Engineer: The target is snaclec 5-like, from Euacanthomorphacea.

Target sequence: MNDSAPPLILIRENKTWAEALDYCRENYNDLVSVYDRHIQGWAAEKAKLADSPYVWLGIRYTCTMGFWFWVGGQQPCYENWAQGKGTGDCEMSGAMERAGDSQWFSLSDAQRLNFICSNNTNVD

Starting nanobody, numbered sequentially along the chain: QVQLVESGGGLVQAGGSLRLSCTASGRTYSIQIMAWFRQAPGKEREFLATVFWINGNTYYMDSVKGRFTISRDKGKNTVYLQMDSLKPEDTAVYYCTALASGDGFRTYWGQGTQVTVSS

Predicted complex (target, then binder):
Amino acid sequence: MNDSAPPLILIRENKTWAEALDYCRENYNDLVSVYDRHIQGWAAEKAKLADSPYVWLGIRYTCTMGFWFWVGGQQPCYENWAQGKGTGDCEMSGAMERAGDSQWFSLSDAQRLNFICSNNTNVD
Amino acid sequence: QVQLVESGGGLVQAGGSLRLSCTASGRTYSIQIMAWFRQAPGKEREFLATVFWINGNTYYMDSVKGRFTISRDKGKNTVYLQMDSLKPEDTAVYYCTALASGDGFRTYWGQGTQVTVSS
């Protein structure tokens, strides 16, 4: 059986990162974790349909601990930060650009953007 | 909110071992990450290790990798720090932290437990 794309859902509503996280966790599973090249490809296809110039991803910087983490707990081995745009600071989260090469940018988590939720066959 | 209580600190000779514990109470279902920090006299607080609550994945700073082990017991809402091959430079107050969701991400701190390593 061939693997299918994970169920990624673009939400065309502008929300802060925290609001987007809550939305995905209430209505689907989580904000998308882009932990490998395959998911990057699928997320990029969804991002191209966004109304905002970036879409929120499930990656956040923790000032307390000094690193980026996926809210789903996956190891952050795969990265696609635009050059110089993955520098962390307090209250920053990662977003994927709608245009260009669909690279990631560190943005203030107060910005209101479209976002991508991940889902699975289990409804919680 | 989340409350954290550390235990297990004390005096130990160089080369020895200690196991720190930190028990969480309150809104423990919101915990995403638990971590250990330390602060030596006259130094800034230093991050040491973290564990993701849902899947147990861990991350260590190079300064303690191989000597310290972080683990968790979800049933007891407890995170542990096993410290082996202790050195005098490990002397510090050790703090437990929790990063909890629900209102963005909020950081909670325990009161700290003193670890003193004598030569």

Analyst: Every structure and binding outcome here is computed, not measured.

Engineer: What does the first round do, with the binder's Thr97 to Gln? This CDR3 threonine only grazes the target's Met65.

Analyst: The design ranks about the same, so the starting sequence remains our baseline. Gln97 forms a hydrogen bond to the target's Thr64. Possibly that bond only repays the cost of taking a polar amide out of water.

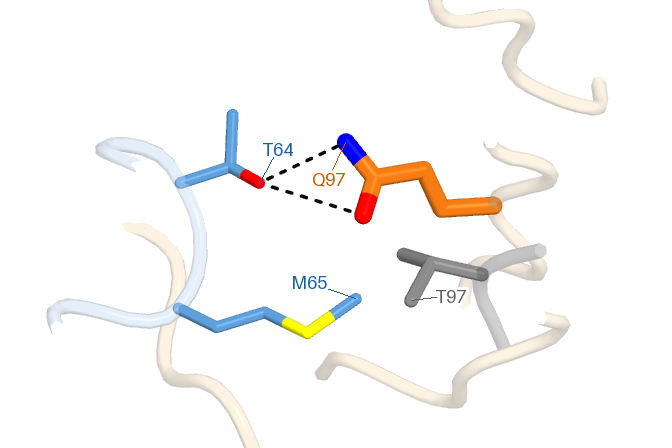
Thr97 to Gln, with the old side chain in gray, the new one in orange and the target's Thr64 and Met65 in blue. In every panel, a dashed line is a polar contact in that particular model; some don't hold up in repeat predictions, and the text doesn't count them.

Engineer: What about Gln32 to Lys with Ala35 to Phe, both in CDR1? The glutamine hydrogen-bonds to the target's Arg25, and the alanine rests against its Met65.

Analyst: Computed binding goes down sharply, and neither is kept. No reliable bound arrangement emerges. Lysine may be repelled by the arginine, and phenylalanine may be too large for the alanine's space, but their effects can't be separated.

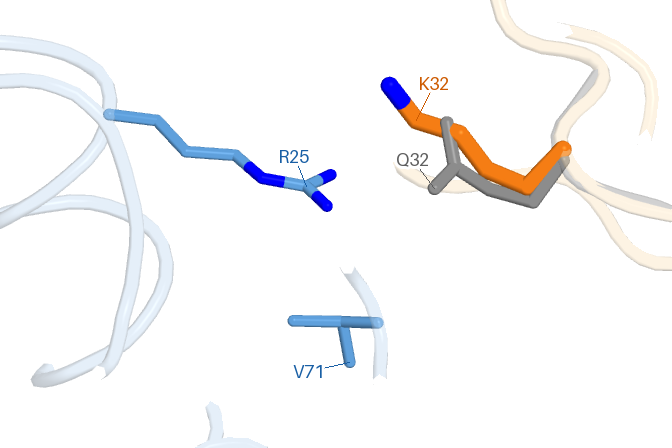
Gln32 to Lys, with the variant laid onto the earlier design's pose, beside the target's Arg25 and Val71.

Engineer: And Gln32 to Asp alone, changing that same hydrogen-bond partner of the target's Arg25?

Analyst: The ranking is essentially unchanged, and the baseline stays. Asp32 makes a salt bridge with the arginine, while the binder's Asn55 loses its hydrogen bond to the backbone of target Gly73. The gain and loss may cancel.

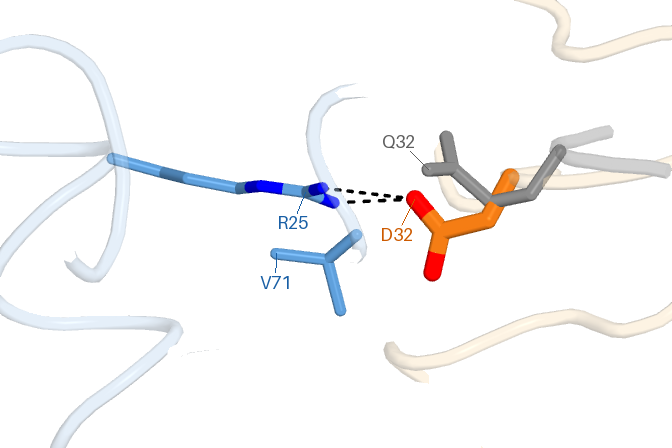
Gln32 to Asp, shown with the target's Arg25 and Val71.

Engineer: Next is Gln32 to Glu, again opposite target Arg25, with Thr107 to Asp in CDR3. The threonine lies against the target's Thr64 and hydrogen-bonds to it.

Analyst: This pair ranks better and becomes the baseline. Glu32 forms a salt bridge with target Arg25, and Asp107 preserves both kinds of contact with target Thr64. Glutamate is longer than aspartate and may reach the positive charge on that helix more comfortably, though either replacement could supply the gain.

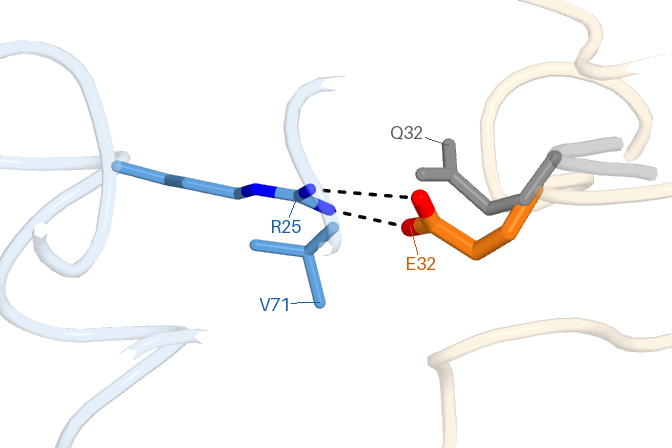
Gln32 to Glu, shown with the target's Arg25 and Val71.

Engineer: How does Phe105 to Met fare? This CDR3 ring sits against the target's Trp17, Leu21, Arg60 and Phe69.

Analyst: Computed binding goes up, and Met105 is carried forward. It holds on to just Trp17 and Arg60 on the target, so the contacts alone don't explain the gain. Perhaps a flexible hydrophobic chain settles there with less strain than a rigid ring.

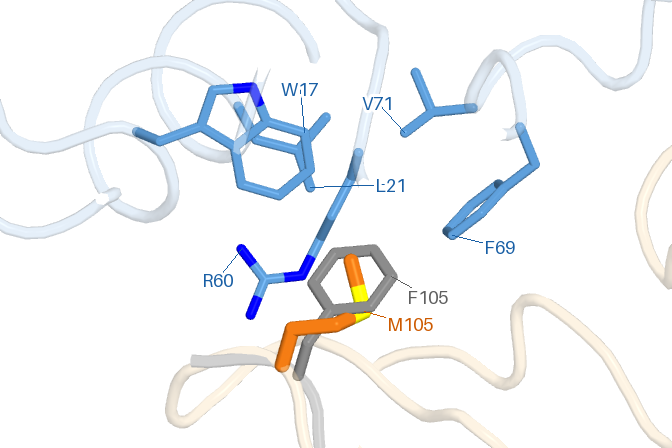
Phe105 to Met among the target's Trp17, Leu21, Arg60, Phe69 and Val71.

Engineer: Now take Ala35 to Trp with Leu99 to Ile. The alanine meets the target's Met65, and the CDR3 leucine meets its Phe69.

Analyst: That ranks far worse, and both are dropped. The binder can't be placed with confidence. Both variants with an aromatic ring at binder position 35 end this way, which suggests crowding, but each carries another replacement. Here, isoleucine's branch near the backbone could also disturb the fit.

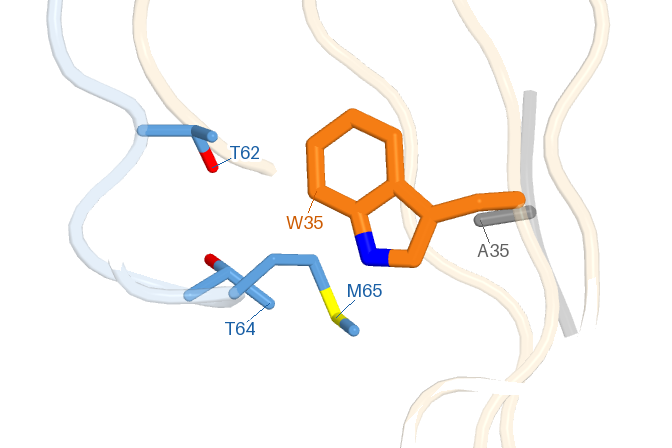
Ala35 to Trp, with the target's Thr62, Thr64 and Met65.

Engineer: What happens with Ile33 to Tyr and Met105 to Gln? The CDR1 isoleucine contacts the target's Met65, Phe67 and Phe69, and the methionine its Trp17 and Arg60.

Analyst: They are expected to hurt badly, so the baseline holds. There is no trustworthy pose to read contacts from. Both put polar groups where hydrophobic side chains sit, and tyrosine adds bulk, so either might spoil the packing.

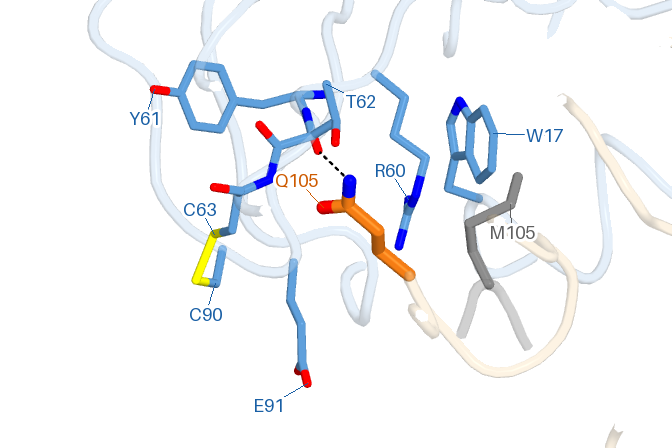
Met105 to Gln, with target residues including Trp17, Arg60, Tyr61 and Thr62.

Engineer: The next round pairs Ser30 to Asn in CDR1 with Gly104 to Met in CDR3. The serine just brushes target Arg25, and the glycine target Ala18.

Analyst: Computed binding goes down a long way, and neither stays. Neither new side chain finds a consistent partner on the target, so contacts say little about why. The loop may need glycine's small size or backbone freedom.

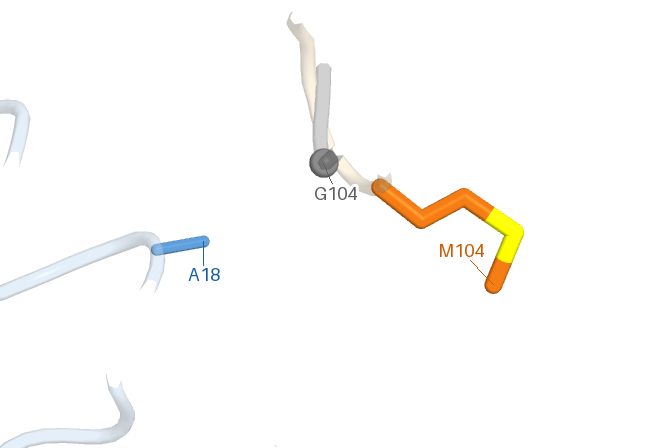
Gly104 to Met, shown with the target's Ala18.

Engineer: How about Glu32 to Asp with Ile54 to Met? The glutamate has the salt bridge to target Arg25, and the CDR2 isoleucine skims target Gly72.

Analyst: The variant ranks far worse and is set aside. Asp32 keeps the salt bridge, and Met54 only grazes target Asp124. The binder's Asn55 gains a hydrogen bond to the backbone of target Gly72, while its Asp107 stops packing against target Thr64. These shifts suggest a changed seating. Aspartate at 32 is harmless in the starting design, so I can't blame it alone.

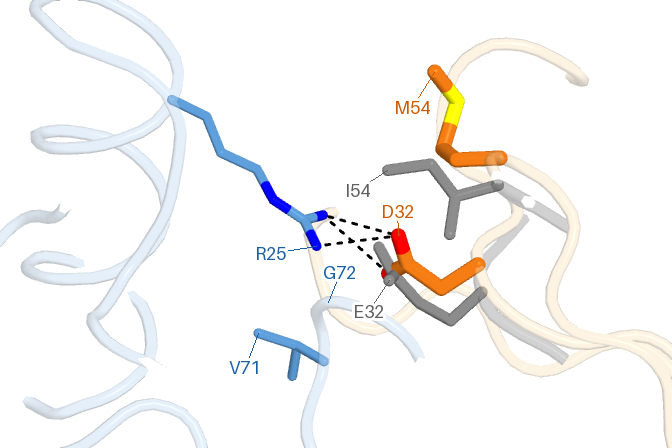
Glu32 to Asp and Ile54 to Met, with the target's Arg25, Val71 and Gly72.

Engineer: What of Asn55 to Ser in CDR2 with Arg106 to Lys in CDR3? The asparagine hydrogen-bonds to the backbone of target Gly73, and the arginine has no lasting contact with the target.

Analyst: Together they are expected to help, and both join the baseline. Ser55 keeps the backbone bond, Lys106 also lacks a steady partner, and the binder's Phe52 gains contact with target Gln75. A shorter side chain at 55 may let CDR2 settle closer to that target loop, although lysine's share is unknown.

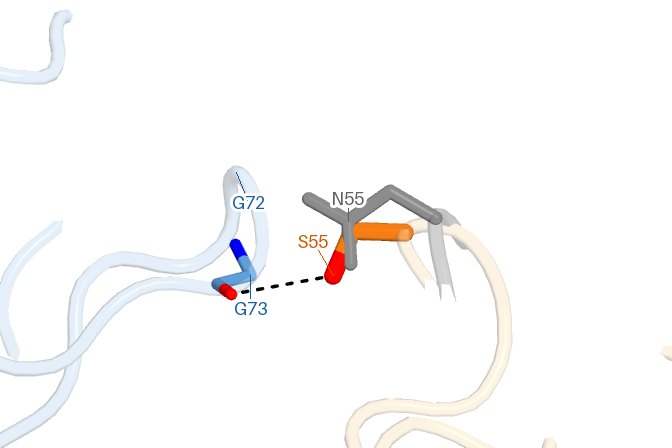
Asn55 to Ser beside the target's Gly72 and Gly73.

Engineer: Also in CDR2, consider Phe52 to Tyr with Tyr59 to Leu. The phenylalanine touches the target's Phe67, Phe69, Gly73, Gln74 and Gln75, and the tyrosine leans on that same Gln75.

Analyst: This ranks worse, leaving the baseline in place. Tyr52 retains only Phe69 and Gly73 on the target, and Leu59 has no stable contact. The added hydroxyl may shift the ring at 52, while leucine may lack the reach needed at 59.

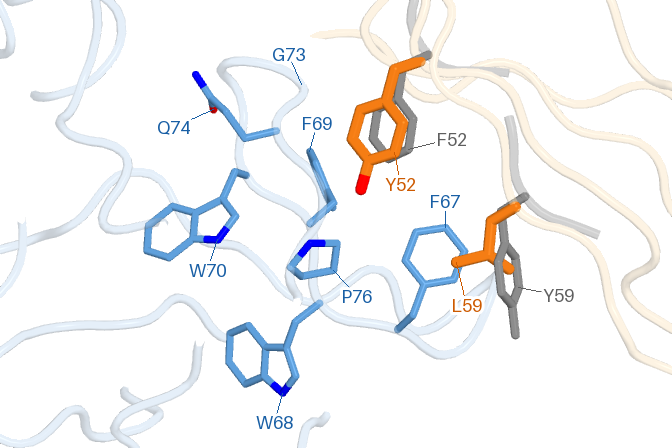
Phe52 to Tyr and Tyr59 to Leu, with target residues including Phe67, Phe69, Gly73 and Gln74.

Engineer: From those same contacts, what do Phe52 to Pro and Tyr59 to Phe give?

Analyst: Computed binding goes down steeply, and the pair is discarded. Pro52 scarcely reaches target Gly73, Phe59 makes no steady contact, and the binder's Asn57 loses its hydrogen bond to that glycine's backbone. Proline removes a broad packing surface and restricts the backbone, which could distort CDR2.

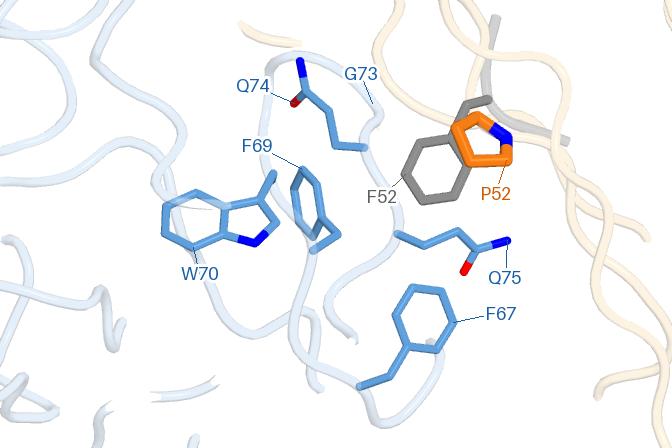
Phe52 to Pro, with the target's Phe67, Phe69, Trp70, Gly73, Gln74 and Gln75.

Engineer: And Gly104 to Leu by itself, where the binder lightly touches target Ala18?

Analyst: It ranks far worse, so glycine stays. Leu104 still only brushes that alanine. This time the loss belongs to position 104 alone, which supports the idea that CDR3 needs a tiny or flexible residue there and fits the earlier methionine variant.

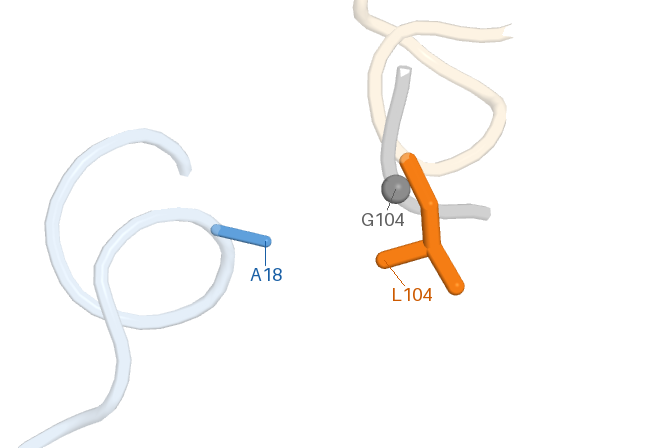
Gly104 to Leu beside the target's Ala18.

Engineer: Elsewhere in CDR3, what about Leu99 to Thr with Ser101 to Gln? The leucine presses on target Phe69, and the serine just reaches target Arg25.

Analyst: The pair is expected to hurt a great deal and isn't kept. Gln101 lies against the target's Leu21 and hydrogen-bonds to its Asp22, but Thr99 leaves target Phe69 and only skims Met65. Lost hydrophobic packing plausibly outweighs the new contacts.

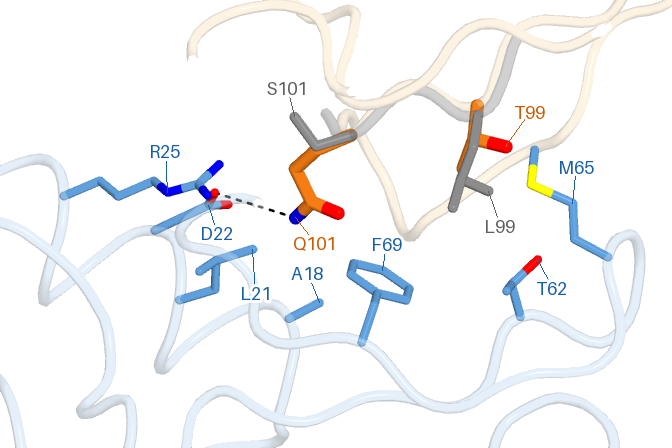
Ser101 to Gln and Leu99 to Thr, with target residues including Leu21, Asp22, Arg25, Met65 and Phe69.

Engineer: How does Ser55 to Asn do alongside Gly102 to Tyr? The serine bonds to the backbone of target Gly73, and the CDR3 glycine has no regular partner on the target.

Analyst: Computed binding goes down, and the baseline stands. Asn55 keeps the hydrogen bond, Tyr102 finds no steady contact, and the binder's Phe52 loses target Gln75. That mirrors the contact gained when serine comes in, hinting that serine helps seat the ring, though losing the glycine may matter too.

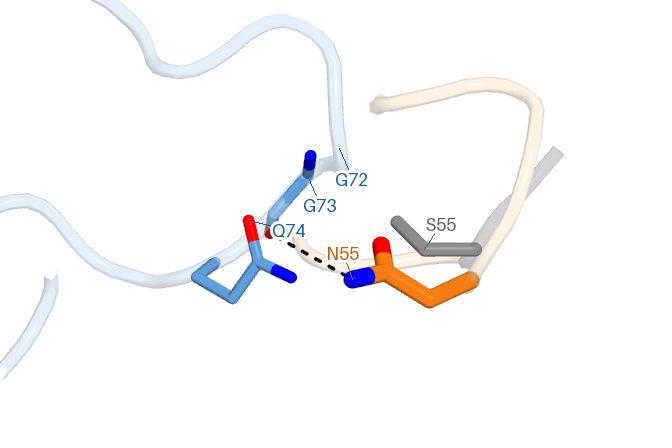
Ser55 to Asn beside the target's Gly72, Gly73 and Gln74.

Engineer: What comes of Thr50 to Leu with Tyr59 to Gln? These CDR2 residues rest on the target's Phe67 and Gln75, respectively.

Analyst: The design ranks far worse, and neither is adopted. Leu50 still meets target Phe67, which Gln59 only grazes. The binder's Phe47 loses target Met65, and its Phe52 loses target Gln75. The larger leucine may push its neighbours away, or the missing tyrosine ring may leave them unsupported.

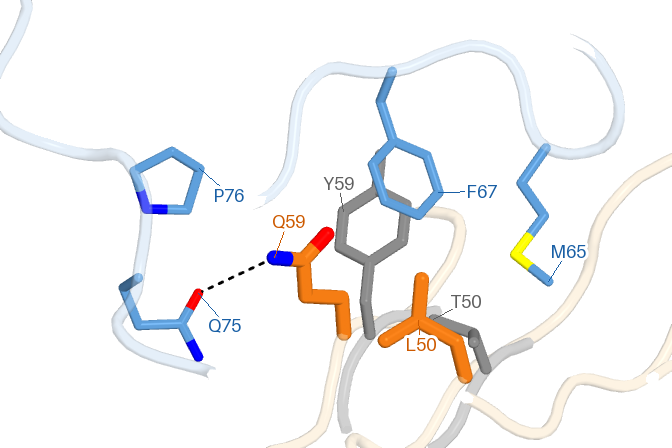
Thr50 to Leu and Tyr59 to Gln, with the target's Met65, Phe67, Gln75 and Pro76.

Engineer: And Phe52 to Leu alone? The ring spans the target's Phe67 and Phe69 and its loop from Gly73 to Gln75.

Analyst: It is expected to hurt, so phenylalanine remains. Leu52 contacts only target Phe67, and the binder's Phe47 loses its own contact with that residue. Being hydrophobic seems insufficient here, probably because it takes a broad ring to cover both strand and loop.

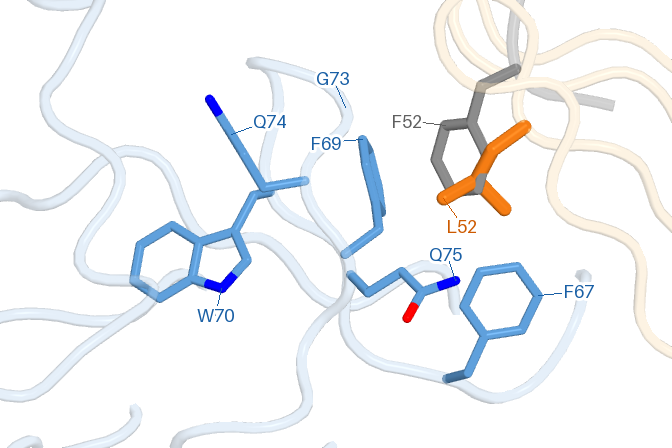
Phe52 to Leu, with the target's Phe67, Phe69, Trp70, Gly73, Gln74 and Gln75.

Engineer: Which design is best overall?

Analyst: The one carrying Gln32 to Glu, Asn55 to Ser, Phe105 to Met, Arg106 to Lys and Thr107 to Asp. It ranks far better than the start, with moderate confidence in its predicted interface.

Final sequence: QVQLVESGGGLVQAGGSLRLSCTASGRTYSIEIMAWFRQAPGKEREFLATVFWISGNTYYMDSVKGRFTISRDKGKNTVYLQMDSLKPEDTAVYYCTALASGDGMKDYWGQGTQVTVSS

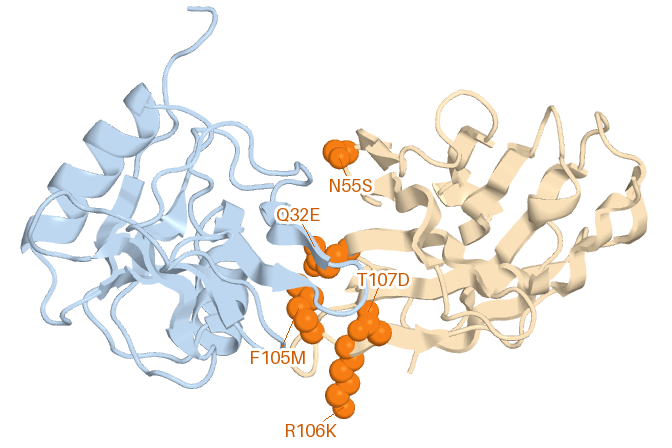
The whole final complex, with the target pale blue, the binder pale orange and the side chains that differ from the start as orange spheres.

Engineer: So what does this target want from a binder?

Analyst: The predictions favor close, largely hydrophobic cover over the target's Thr64, Met65, Phe67 and Phe69. The binder supplies it through Ile33, Ala35, Thr50 and Leu99, plus framework residues Phe37, Phe47 and Trp109. Its Phe52 extends that cover to the target loop around Gly73, with binder Tyr59 alongside and the small polar Ser55 and Asn57 bonding to the loop's backbone.

Around that core, they favor glutamate at binder position 32 facing target Arg25, and methionine over phenylalanine at 105, against target Trp17 and Arg60. Aspartate at 107 serves as a hydrogen-bond partner for target Thor64. The gains involving 32, 55 and 107 come from paired replacements, so their individual worth is less certain.

The predictions argue most directly against putting bulk at the binder's Gly104 or removing its Phe52 ring. Paired replacements also caution against large rings at 35, positive charge at 32, more polar residues at 33, 99 or 105, and giving up Tyr59. An added hydrogen bond or salt bridge is not enough by itself to raise computed binding, so preserving the existing packing comes first.